User: The target is an FHA domain protein from Butyrivibrio crossotus: MDSESLNKRGYIEGIRGVYAGYIIELEQGEQLIIGSSGSEANLVIRSDNVSSMHCVITCNGIVGSYIVTDFSKEGTYLSDGTRLSYGNPAIVPANTIVYIGDIENAFKVR

The starting antibody Fv is: VH: EVKLDETGGGLVQPGRPMKLSCVASGFTFSEFIMNWVRQSPEKGLEWVAQIKYESAGSETYYSDSVKGRFTISRDDSKSSVYLQMNNLRVEDMGIYYCTGFRARANYWGQGTSVTVSS VL: DVVMTQTPLSLPVSLGDQASISCRSSQSALEYNPFLPLRWYLQKPGQSPKVLIYKVSKRYSGVPDRFSGSGSGTDFTLKISRVEAEDLGVYFCSQDDPRSFTFGGGTKLEIK

Modelled complex:
């Protein structure tokens, strides 16, 4: 198995909120850190319903899945209704919508 | 094979309207954020308006210099984006480009010239 | 509102020189975000802008490796290691605001 077959990029599409319509490319080893504080996050959503460091999304390395870890007060939610457990990495399949604090900040992991 | 073709430019007197059109081919137009960007010698490249695609909410956004006078719209069945420009001013003069993006993909048309003169 | 400031406005060079173009974003507001596209464009006379670099440092397909982008925070740089005649024109940096575009004022790369 060569490294090319394991080096897949992640794509995270803004569905609702300030990033609606943007597609964020996420390489293996990169962390997308979503939050309300630019000193703690690298994708900033300025909202009272978003923690300063709200959640972290990475590529799982397996095609079609992501790792999402919640660090928020307000919650990180999946489109199946699941609220992620604080601090516990969750494997999230492609085409799941991830809500950041409320329904007004939504991203689809592709 | 990707192409964006702007039309509708020309000479117009101040205070009059003009409508620009941009027809796309060679890509899935309905998945792209579309923008109008204008260029003049005095101001360089200047963003004018944006329209999101349907699954991203279809919202429109305008620069302060054109808000209330210009309207961006799209027709995905015709792979087209439009700019209705009302109450044109001399400072609106320039070359108008339609441009679209999705992730790393970014396409530009060749531009259409708008001259605002009495 | 984000303002992108490019320097220099004009950069005279000899062919084969190294060239360096700077772009500064007022969006220190708040923090550099490497996941929002920061792009570099080249516009040749009579043509529309063509993208060279996206995501600060990633070359678009077909762009020669003599072009390199770098930067962090509010300060970004495009370097050309050996200028060729086809590289002449006006360079623009651009930053996507989630609801708009913002462009730098341009840098004209021209022969001395």
């Amino acid at each position: 198995m060569d490294s090319e077959s394991l080096n897949k990029r992640g794509y995270i599409e803004g569905i609702r909120g300030v990033y609606a319509g943007y597609i964020i490319e996420l390489e293996q080893g990169e962390q997308l850190i979503i939050g309300s504080s630019g000193s703690e996050a690298n994708l900033v959503i300025r909202s009272d319903n978003v923690s300063s460091m709200h959640c972290v999304i990475t590529c799982n390395g397996i095609v079609g899945s992501y790792i999402v870890t919640d660090f928020s007060k307000e919650g990180t939610y999946l489109s199946d209704g699941t609220r992620l457990s604080y601090g516990n990495p969750a494997i999230v399949p492609a085409n799941t919508i991830v809500y950041i604090g409320d329904i007004e900040n939504a991203f689809k992991v592709r | 094979e990707v192409k964006l073709d702007e039309t509708g430019g020309g000479l117009v007197q101040p205070g009059r309207p003009m409508k620009l059109s941009c027809v796309a081919s060679g890509f899935t137009f309905s998945e792209f954020i579309m923008n109008w960007v204008r260029q003049s010698p005095e101001k360089g490249l200047e963003w004018v308006a944006q329209i999101k695609y349907e699954s991203a909410g279809s919202e429109t956004y305008y620069s302060d210099s054109v808000k209330g006078r210009f309207t961006i719209s799209r027709d995905d069945s015709k792979s087209s984006v439009y700019l209705q420009m009302n109450n044109l001013r001399v400072e609106d003069m320039g070359i108008y480009y339609c441009t679209g993006f999705r992730a790393r993909a970014n396409y530009w048309g060749q531009g259409t010239s708008v001259t605002v003169s009495s | 509102d984000v303002v992108m400031t490019q320097t220099p406005l004009s950069l005279p060079v000899s062919l084969g020189d190294q060239a360096s173009i700077s772009c500064r974003s007022s969006q220190s507001a708040l923090e550099y975000n490497p996941f929002l596209p920061l792009r570099w464009y080249l516009q040749k006379p009579g043509q529309s802008p063509k993208v060279l670099i996206y995501k600060v440092s990633k070359r678009y397909s077909g762009v020669p490796d003599r072009f390199s982008g770098s930067g962090s925070g509010t300060d970004f740089t495009l370097k050309i290691s050996r200028v060729e005649a086809e590289d002449l024109g006006v360079y623009f940096c651009s930053q996507d605001d989630p609801r708009s575009f913002t462009f730098g004022g341009g840098t004209k790369l021209e022969i001395k």

Where do they meet?

Model: The binder covers the target's strands and loops around Val18 to Glu27, and reaches the loop near Ser39. Binder residues carry H: or L: for heavy or light chain, target residues have no prefix, and each chain is numbered sequentially. Every structure and binding outcome here is predicted, not measured.

User: H:Lys52 in CDR-H2 hydrogen-bonds to the Ala20 backbone, and L:Leu30 in CDR-L1 grazes Gly38 and Arg46. Are H:Lys52Arg and L:Leu30Glu together bad news for predicted binding?

Model: No, good news, and both carry forward. H:Arg52 bonds to the Val18 and Ala20 backbones and rests on Tyr22, probably helped by its broader, forked tip. L:Glu30 bonds through its backbone to Gly38 and Arg46, though H:Arg102 loses its salt bridge with Glu13.

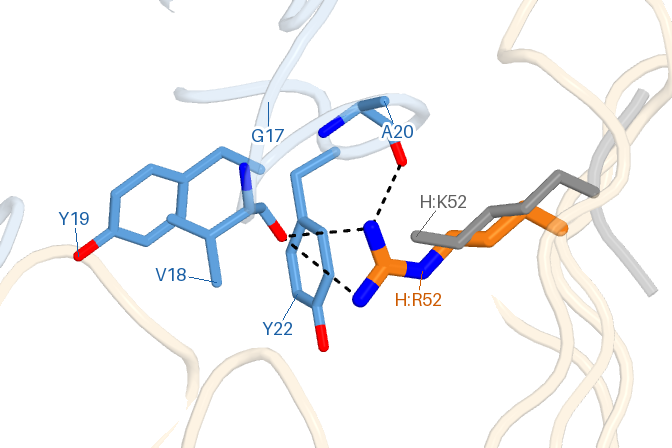
H:Lys52Arg near Val18, Ala20 and Tyr22, with the old side chain gray, the new one orange and the target's residues blue. In every panel, a dashed line is a polar contact in that particular model; only those that persist from model to model count as bonds in the text.

User: L:Asn33 now hydrogen-bonds to Tyr19, and L:Phe35 lies against Ile24, Leu26 and Leu32. Is my colleague right that H:Arg52Phe, L:Asn33Tyr and L:Phe35Leu would bind more poorly than the best design so far?

Model: Yes, far more poorly by prediction. No reliable binding arrangement emerges. Phenylalanine cannot donate arginine's hydrogen bonds, which is one possible cause.

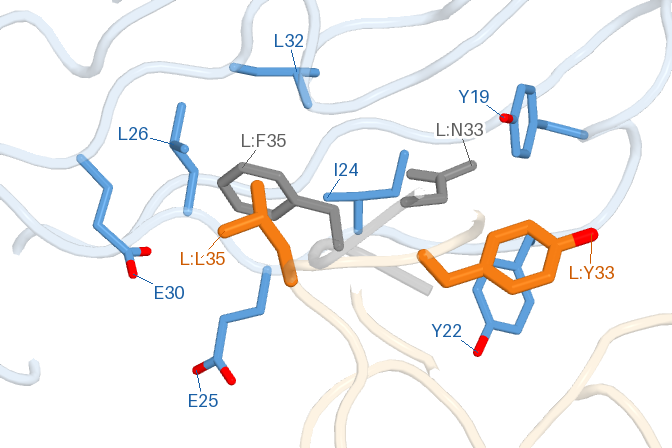
L:Phe35Leu and L:Asn33Tyr near Tyr19, Ile24, Leu26 and Leu32.

User: H:Ala105 in CDR-H3 has no lasting target contact. True or false: H:Ala105Leu, with the reversions H:Arg52Lys and L:Glu30Leu, would outperform the best design so far.

Model: False, it is predicted to fall far short, with no convincing placement. Only H:Leu105 distinguishes it from the starting design, so its bulk may disturb the loop.

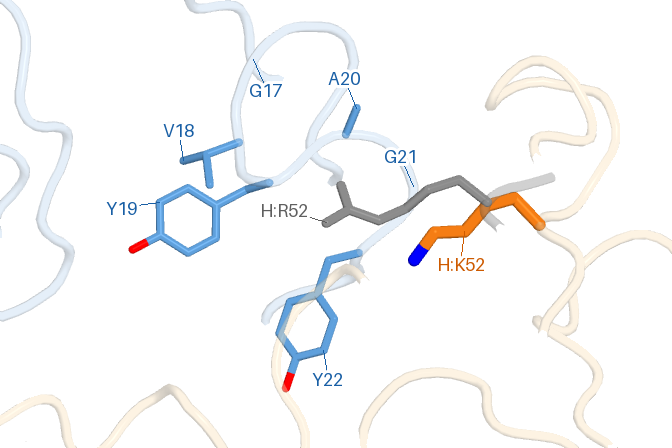
H:Arg52Lys near Val18, Ala20 and Tyr22.

User: H:Tyr53 hydrogen-bonds to Glu13 and the Gly21 backbone, and L:Glu31 leans on Arg46. Would swapping in H:Tyr53Asn and L:Glu31Asp improve our hit?

Model: Yes, a predicted improvement, and this becomes the best design so far. H:Asn53 only brushes Gly21, but L:Asp31 forms a salt bridge with Arg46, and H:Arg102 regains Glu13. These charge pairs may outweigh the lost bonds.

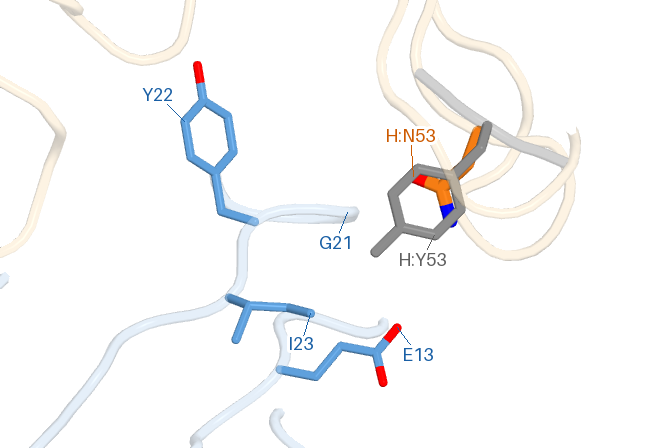
H:Tyr53Asn near Glu13 and Gly21.

User: H:Ile33 in CDR-H1 sits on Gly21 and Tyr22, and L:Phe35 still covers its hydrophobic patch. Do H:Ile33Val and L:Phe35Leu spell trouble?

Model: Yes, predicted binding drops sharply. H:Val33 leaves Tyr22 and hardly reaches Gly21, L:Leu35 loses Leu26, and the Glu13 salt bridge goes. Smaller side chains probably loosen the fit, though either could be responsible.

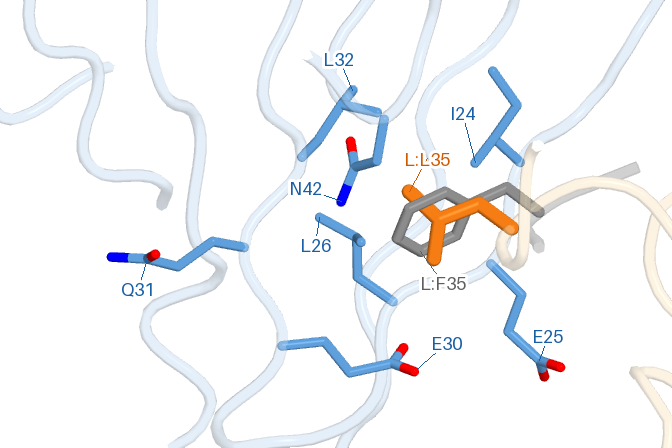
L:Phe35Leu near Ile24, Leu26, Leu32 and Asn42.

User: H:Arg104 pairs with Glu25 but sits near the like-charged Arg9. In CDR-L3, L:Asp97 skims Tyr22 and L:Arg99 touches Val18. Is it true that H:Arg104His, L:Asp97Leu and L:Arg99Glu would weaken binding?

Model: No, predicted binding is comparable, so none is kept. H:His104 gives up the salt bridge but escapes Arg9, effects that may cancel. The light-chain contacts change little.

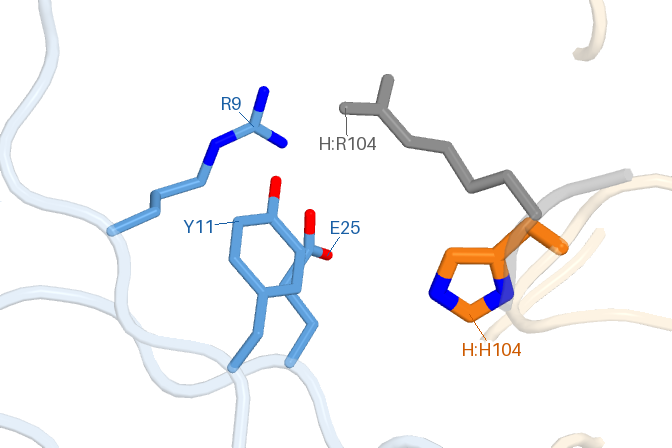
H:Arg104His near Arg9 and Glu25.

User: H:Phe101 rests on Tyr22, L:Leu36 on Tyr19 and Tyr22, and L:Pro37 makes no steady contact. True or false: H:Phe101Tyr, L:Leu36Gly and L:Pro37Ala would outperform the best design so far.

Model: False, they are predicted to underperform. H:Tyr101 keeps Tyr22, but neither L:Gly36 nor L:Ala37 holds the target. Uncovering the tyrosines and loosening CDR-L1 may be the cost.

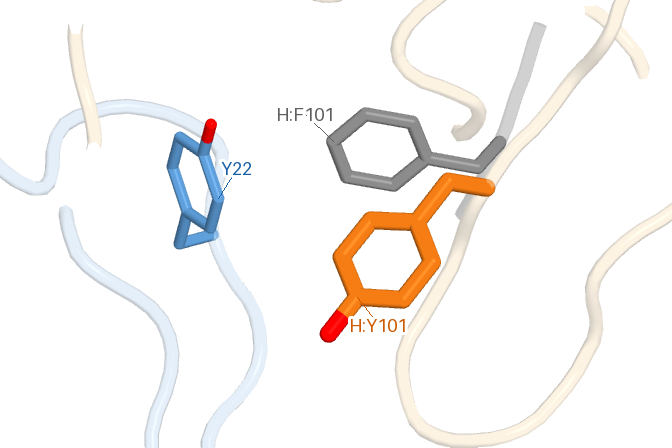
H:Phe101Tyr beside Tyr22.

User: H:Asn53 and L:Asp97 only graze Gly21 and Tyr22, respectively. Would H:Asn53Pro with L:Asp97Leu be an upgrade?

Model: No, the prediction is a lateral change, and it is set aside. H:Pro53 settles against Gly21, L:Leu97 has no stable contact, and the Glu13 salt bridge disappears. Neither position seems to bear much load here.

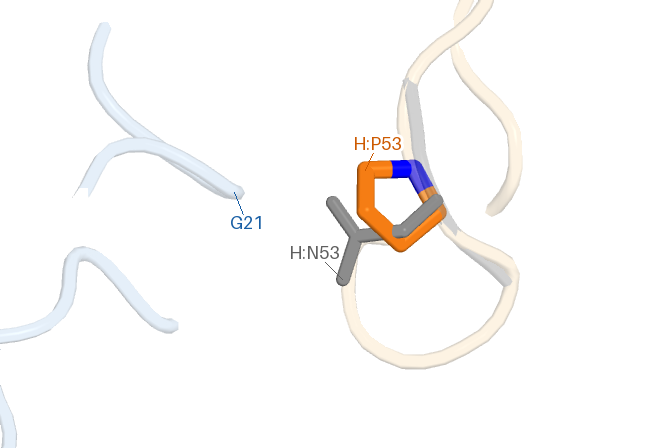
H:Asn53Pro beside Gly21.

User: L:Pro98 nestles against Val18 and Tyr19, and H:Ile33 against Gly21 and Tyr22. Is L:Pro98Gly with H:Ile33Val bad news?

Model: Yes, very bad news for predicted binding. L:Gly98 scarcely meets the target, and H:Val33 again loses Tyr22. Both replacements remove nonpolar surface here, and glycine may also slacken CDR-L3.

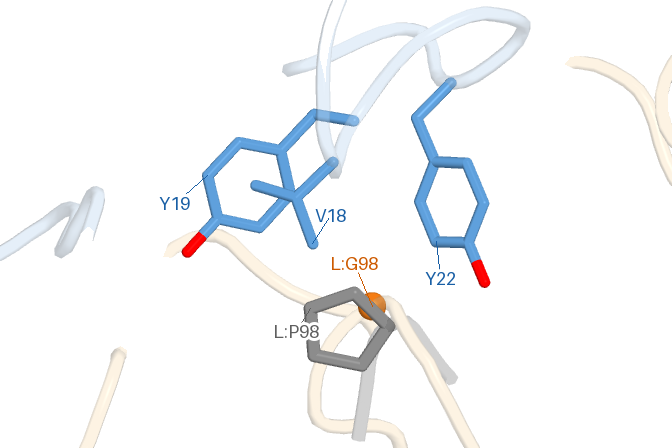
L:Pro98Gly near Val18, Tyr19 and Tyr22.

User: L:Pro34 touches Asn42, H:Asn53 brushes Gly21, and H:Phe101 meets Tyr22. My colleague expects poorer binding from H:Asn53Glu, H:Phe101Tyr and L:Pro34Gly. Is that so?

Model: Yes, the predicted loss is large, with no trustworthy complex. Repulsion between H:Glu53 and Glu13 or a floppier CDR-L1 could contribute, but there are no contacts to judge by.

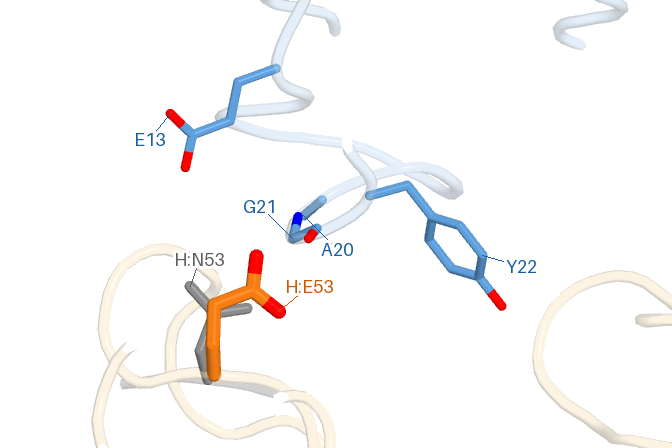
H:Asn53Glu near Glu13 and Gly21, with the variant laid onto the earlier design's pose.

User: H:Arg104 pairs with Glu25, L:Asp31 pairs with Arg46, and L:Phe35 covers Ile24, Leu26 and Leu32. True or false: H:Arg104His, L:Asp31Glu and L:Phe35Val would come out ahead.

Model: False, they are predicted to tie, and the best design so far stays. H:His104 hydrogen-bonds to Glu25, L:Glu31 barely reaches Arg46, and L:Val35 trades Leu26 for Leu43. The ring at L:35 appears dispensable, which casts more suspicion on H:Ile33Val in the earlier pairing with L:Phe35Leu.

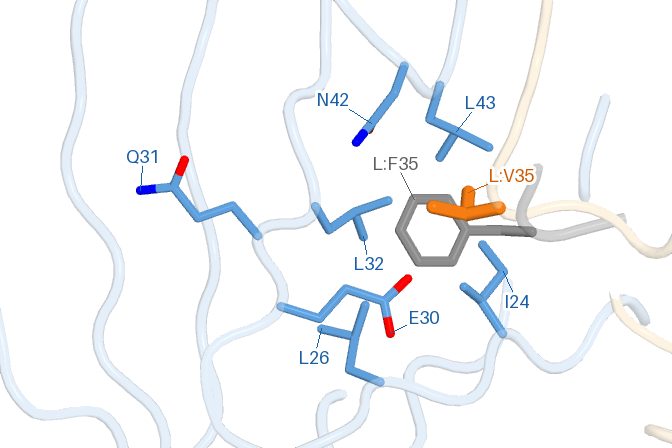
L:Phe35Val near Ile24, Leu26, Leu32 and Leu43.

User: H:Ala56 touches Ala20, and L:Asn33 now skims Tyr19, Asn42 and Leu43. Would H:Ala56Tyr and L:Asn33Phe improve our hit?

Model: No, it is a sideways move in the predictions, and neither is kept. H:Tyr56 hydrogen-bonds to Glu13 and spreads over Ile15, Ala20 and Gly21, while L:Phe33 meets Val44. The contacts don't explain why this brings no gain.

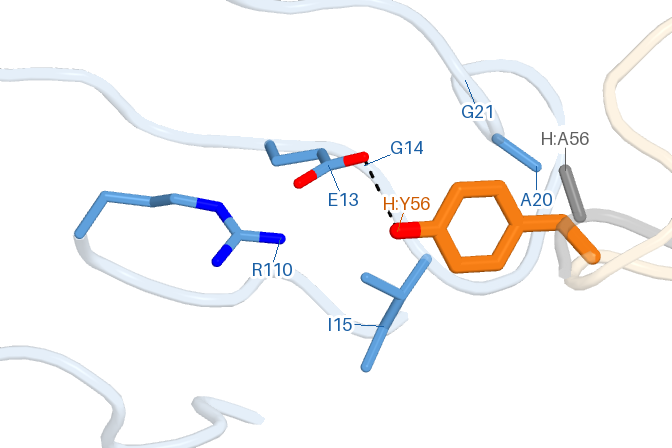
H:Ala56Tyr near Glu13, Ile15, Ala20 and Gly21.

User: With H:Asn53 at the edge of Gly21 and L:Pro98 on Val18 and Tyr19, would H:Asn53Phe and L:Pro98Glu hurt?

Model: Yes, predicted binding is far worse, and the binder finds no dependable position. Since H:53 has accommodated tyrosine, the likelier cause is trading a rigid, nonpolar proline for a charge.

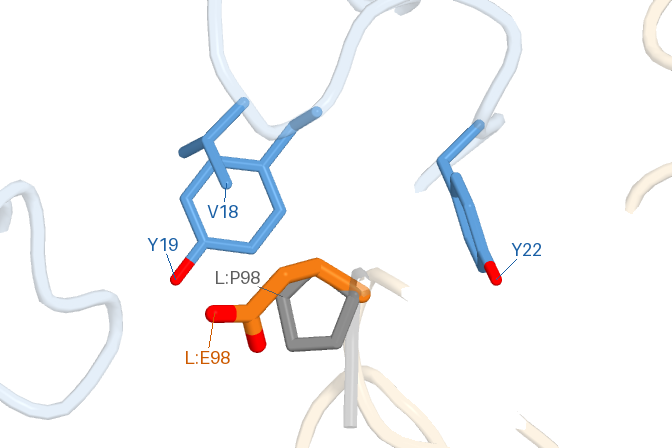
L:Pro98Glu near Val18, Tyr19 and Tyr22.

User: H:Arg52 holds the Val18 and Ala20 backbones, while L:Arg59 in CDR-L2 has no regular target contact. Is it true that H:Arg52Lys with L:Arg59Leu would bind more poorly?

Model: Yes, predicted binding is weaker. H:Lys52 keeps Ala20 but loses Val18 and Tyr22, and the Glu13 salt bridge goes. L:Leu59 stays clear of the target, so losing arginine's reach at H:52 is the likelier reason.

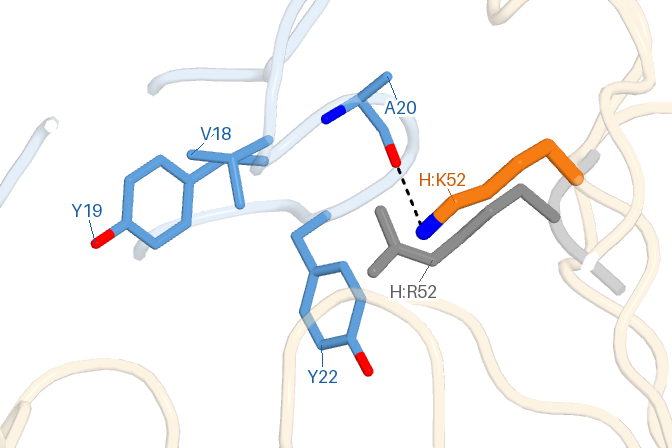
H:Arg52Lys beside Val18, Tyr19, Ala20 and Tyr22.

User: H:Arg102 pairs with Glu13 and lies on Ile23 near Arg110, H:Phe101 touches Tyr22, and L:Pro98 touches Val18 and Tyr19. True or false: H:Phe101Tyr, H:Arg102Lys and L:Pro98Arg would outperform the best design so far.

Model: False, they are predicted to trail far behind. H:Tyr101 hydrogen-bonds to Tyr22, and L:Arg98 to Tyr19 and the Val44 backbone, but the contacts with Val18 and Glu13 mentioned before are lost. New hydrogen bonds may not make up for proline's shape.

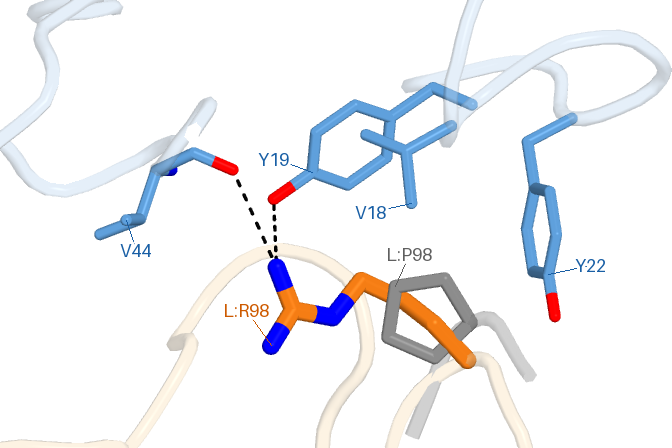
L:Pro98Arg near Val18, Tyr19, Tyr22 and Val44.

User: L:Lys58 forms a salt bridge with Glu27, and H:Arg52 grips the Val18 and Ala20 backbones. Would swapping in H:Arg52Tyr and L:Lys58His help?

Model: No, a major predicted setback, with no credible bound arrangement. A ring probably cannot reproduce arginine's backbone bonds, and mostly neutral histidine is a poorer partner for Glu27.

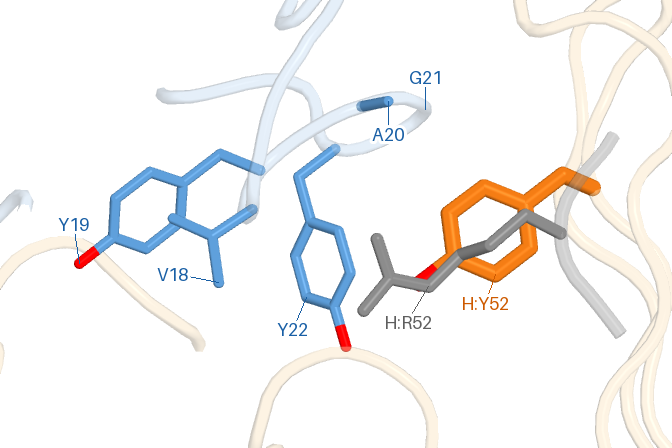
H:Arg52Tyr near Val18, Ala20 and Tyr22.

User: L:Phe35 lies on Ile24, Leu26, Leu32 and Asn42, L:Pro37 has no lasting contact, and L:Arg99 touches Val18. Are L:Phe35Glu, L:Pro37Phe and L:Arg99Pro bad news?

Model: No, very good news for predicted binding, and all are kept. The binder shifts: L:Glu35 leaves the surface, L:Pro99 just brushes Val18, and L:Phe37 settles among Tyr19, Tyr22, Ile24 and Leu43. L:Ala29 and L:Glu30 gain hydrogen bonds along Ser37 to Ser39, while the H:Arg102–Glu13 and L:Asp31–Arg46 salt bridges go. The ring filling that hydrophobic cluster plausibly drives the gain, though it is never tested alone.

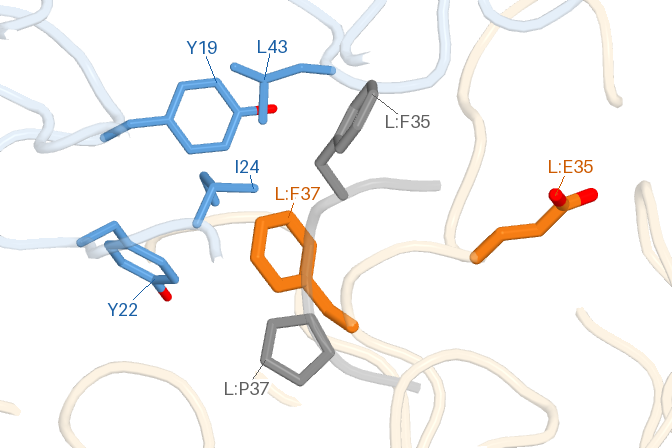
L:Phe35Glu and L:Pro37Phe near Tyr19, Tyr22, Ile24 and Leu43, with the earlier binder laid onto this design's pose.

User: Which design is best overall?

Model: That last one, which has a confidently modelled interface and is predicted to bind far better than the start. It carries H:Lys52Arg, H:Tyr53Asn, L:Leu30Glu, L:Glu31Asp, L:Phe35Glu, L:Pro37Phe and L:Arg99Pro.

Its sequence is: VH: EVKLDETGGGLVQPGRPMKLSCVASGFTFSEFIMNWVRQSPEKGLEWVAQIRNESAGSETYYSDSVKGRFTISRDDSKSSVYLQMNNLRVEDMGIYYCTGFRARANYWGQGTSVTVSS VL: DVVMTQTPLSLPVSLGDQASISCRSSQSAEDYNPELFLRWYLQKPGQSPKVLIYKVSKRYSGVPDRFSGSGSGTDFTLKISRVEAEDLGVYFCSQDDPPSFTFGGGTKLEIK

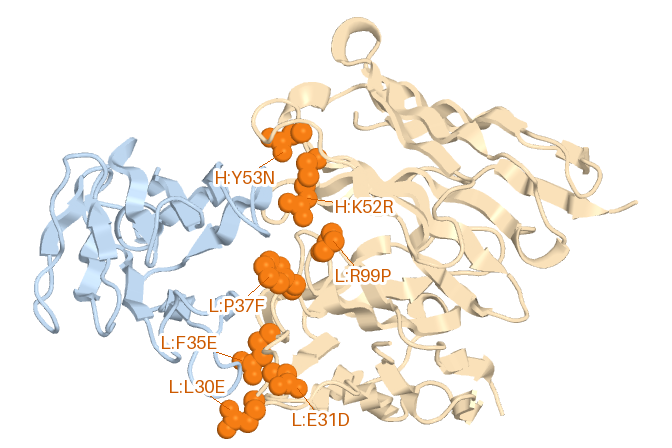
The whole final complex, with the target pale blue, the binder pale orange and side chains that differ from the start as orange spheres.

User: What does this target want from a binder?

Model: The predictions favor nonpolar cover around Tyr19 and Tyr22: an aromatic ring at L:37 that also reaches Ile24 and Leu43, proline at L:98, isoleucine at H:33 and phenylalanine at H:101. They favor arginine at H:52 for the Val18 and Ala20 backbones, and glutamate at L:30 for hydrogen bonds along Ser37 to Ser39.

At the acidic edge, the best design keeps H:Arg104, L:Lys55 and L:Lys58 against the target's Glu25, Glu30 and Glu27, although histidine seems acceptable at H:104. The salt bridge with Glu13 appears optional.

The predictions argue against rings or lysine at H:52, shortening H:Ile33, enlarging H:Ala105, replacing L:Pro98, and glycine at L:34 or L:36. Tyrosine at H:101 also appears only in designs with weaker predicted binding. These replacements all come in combinations, so individual blame remains an inference.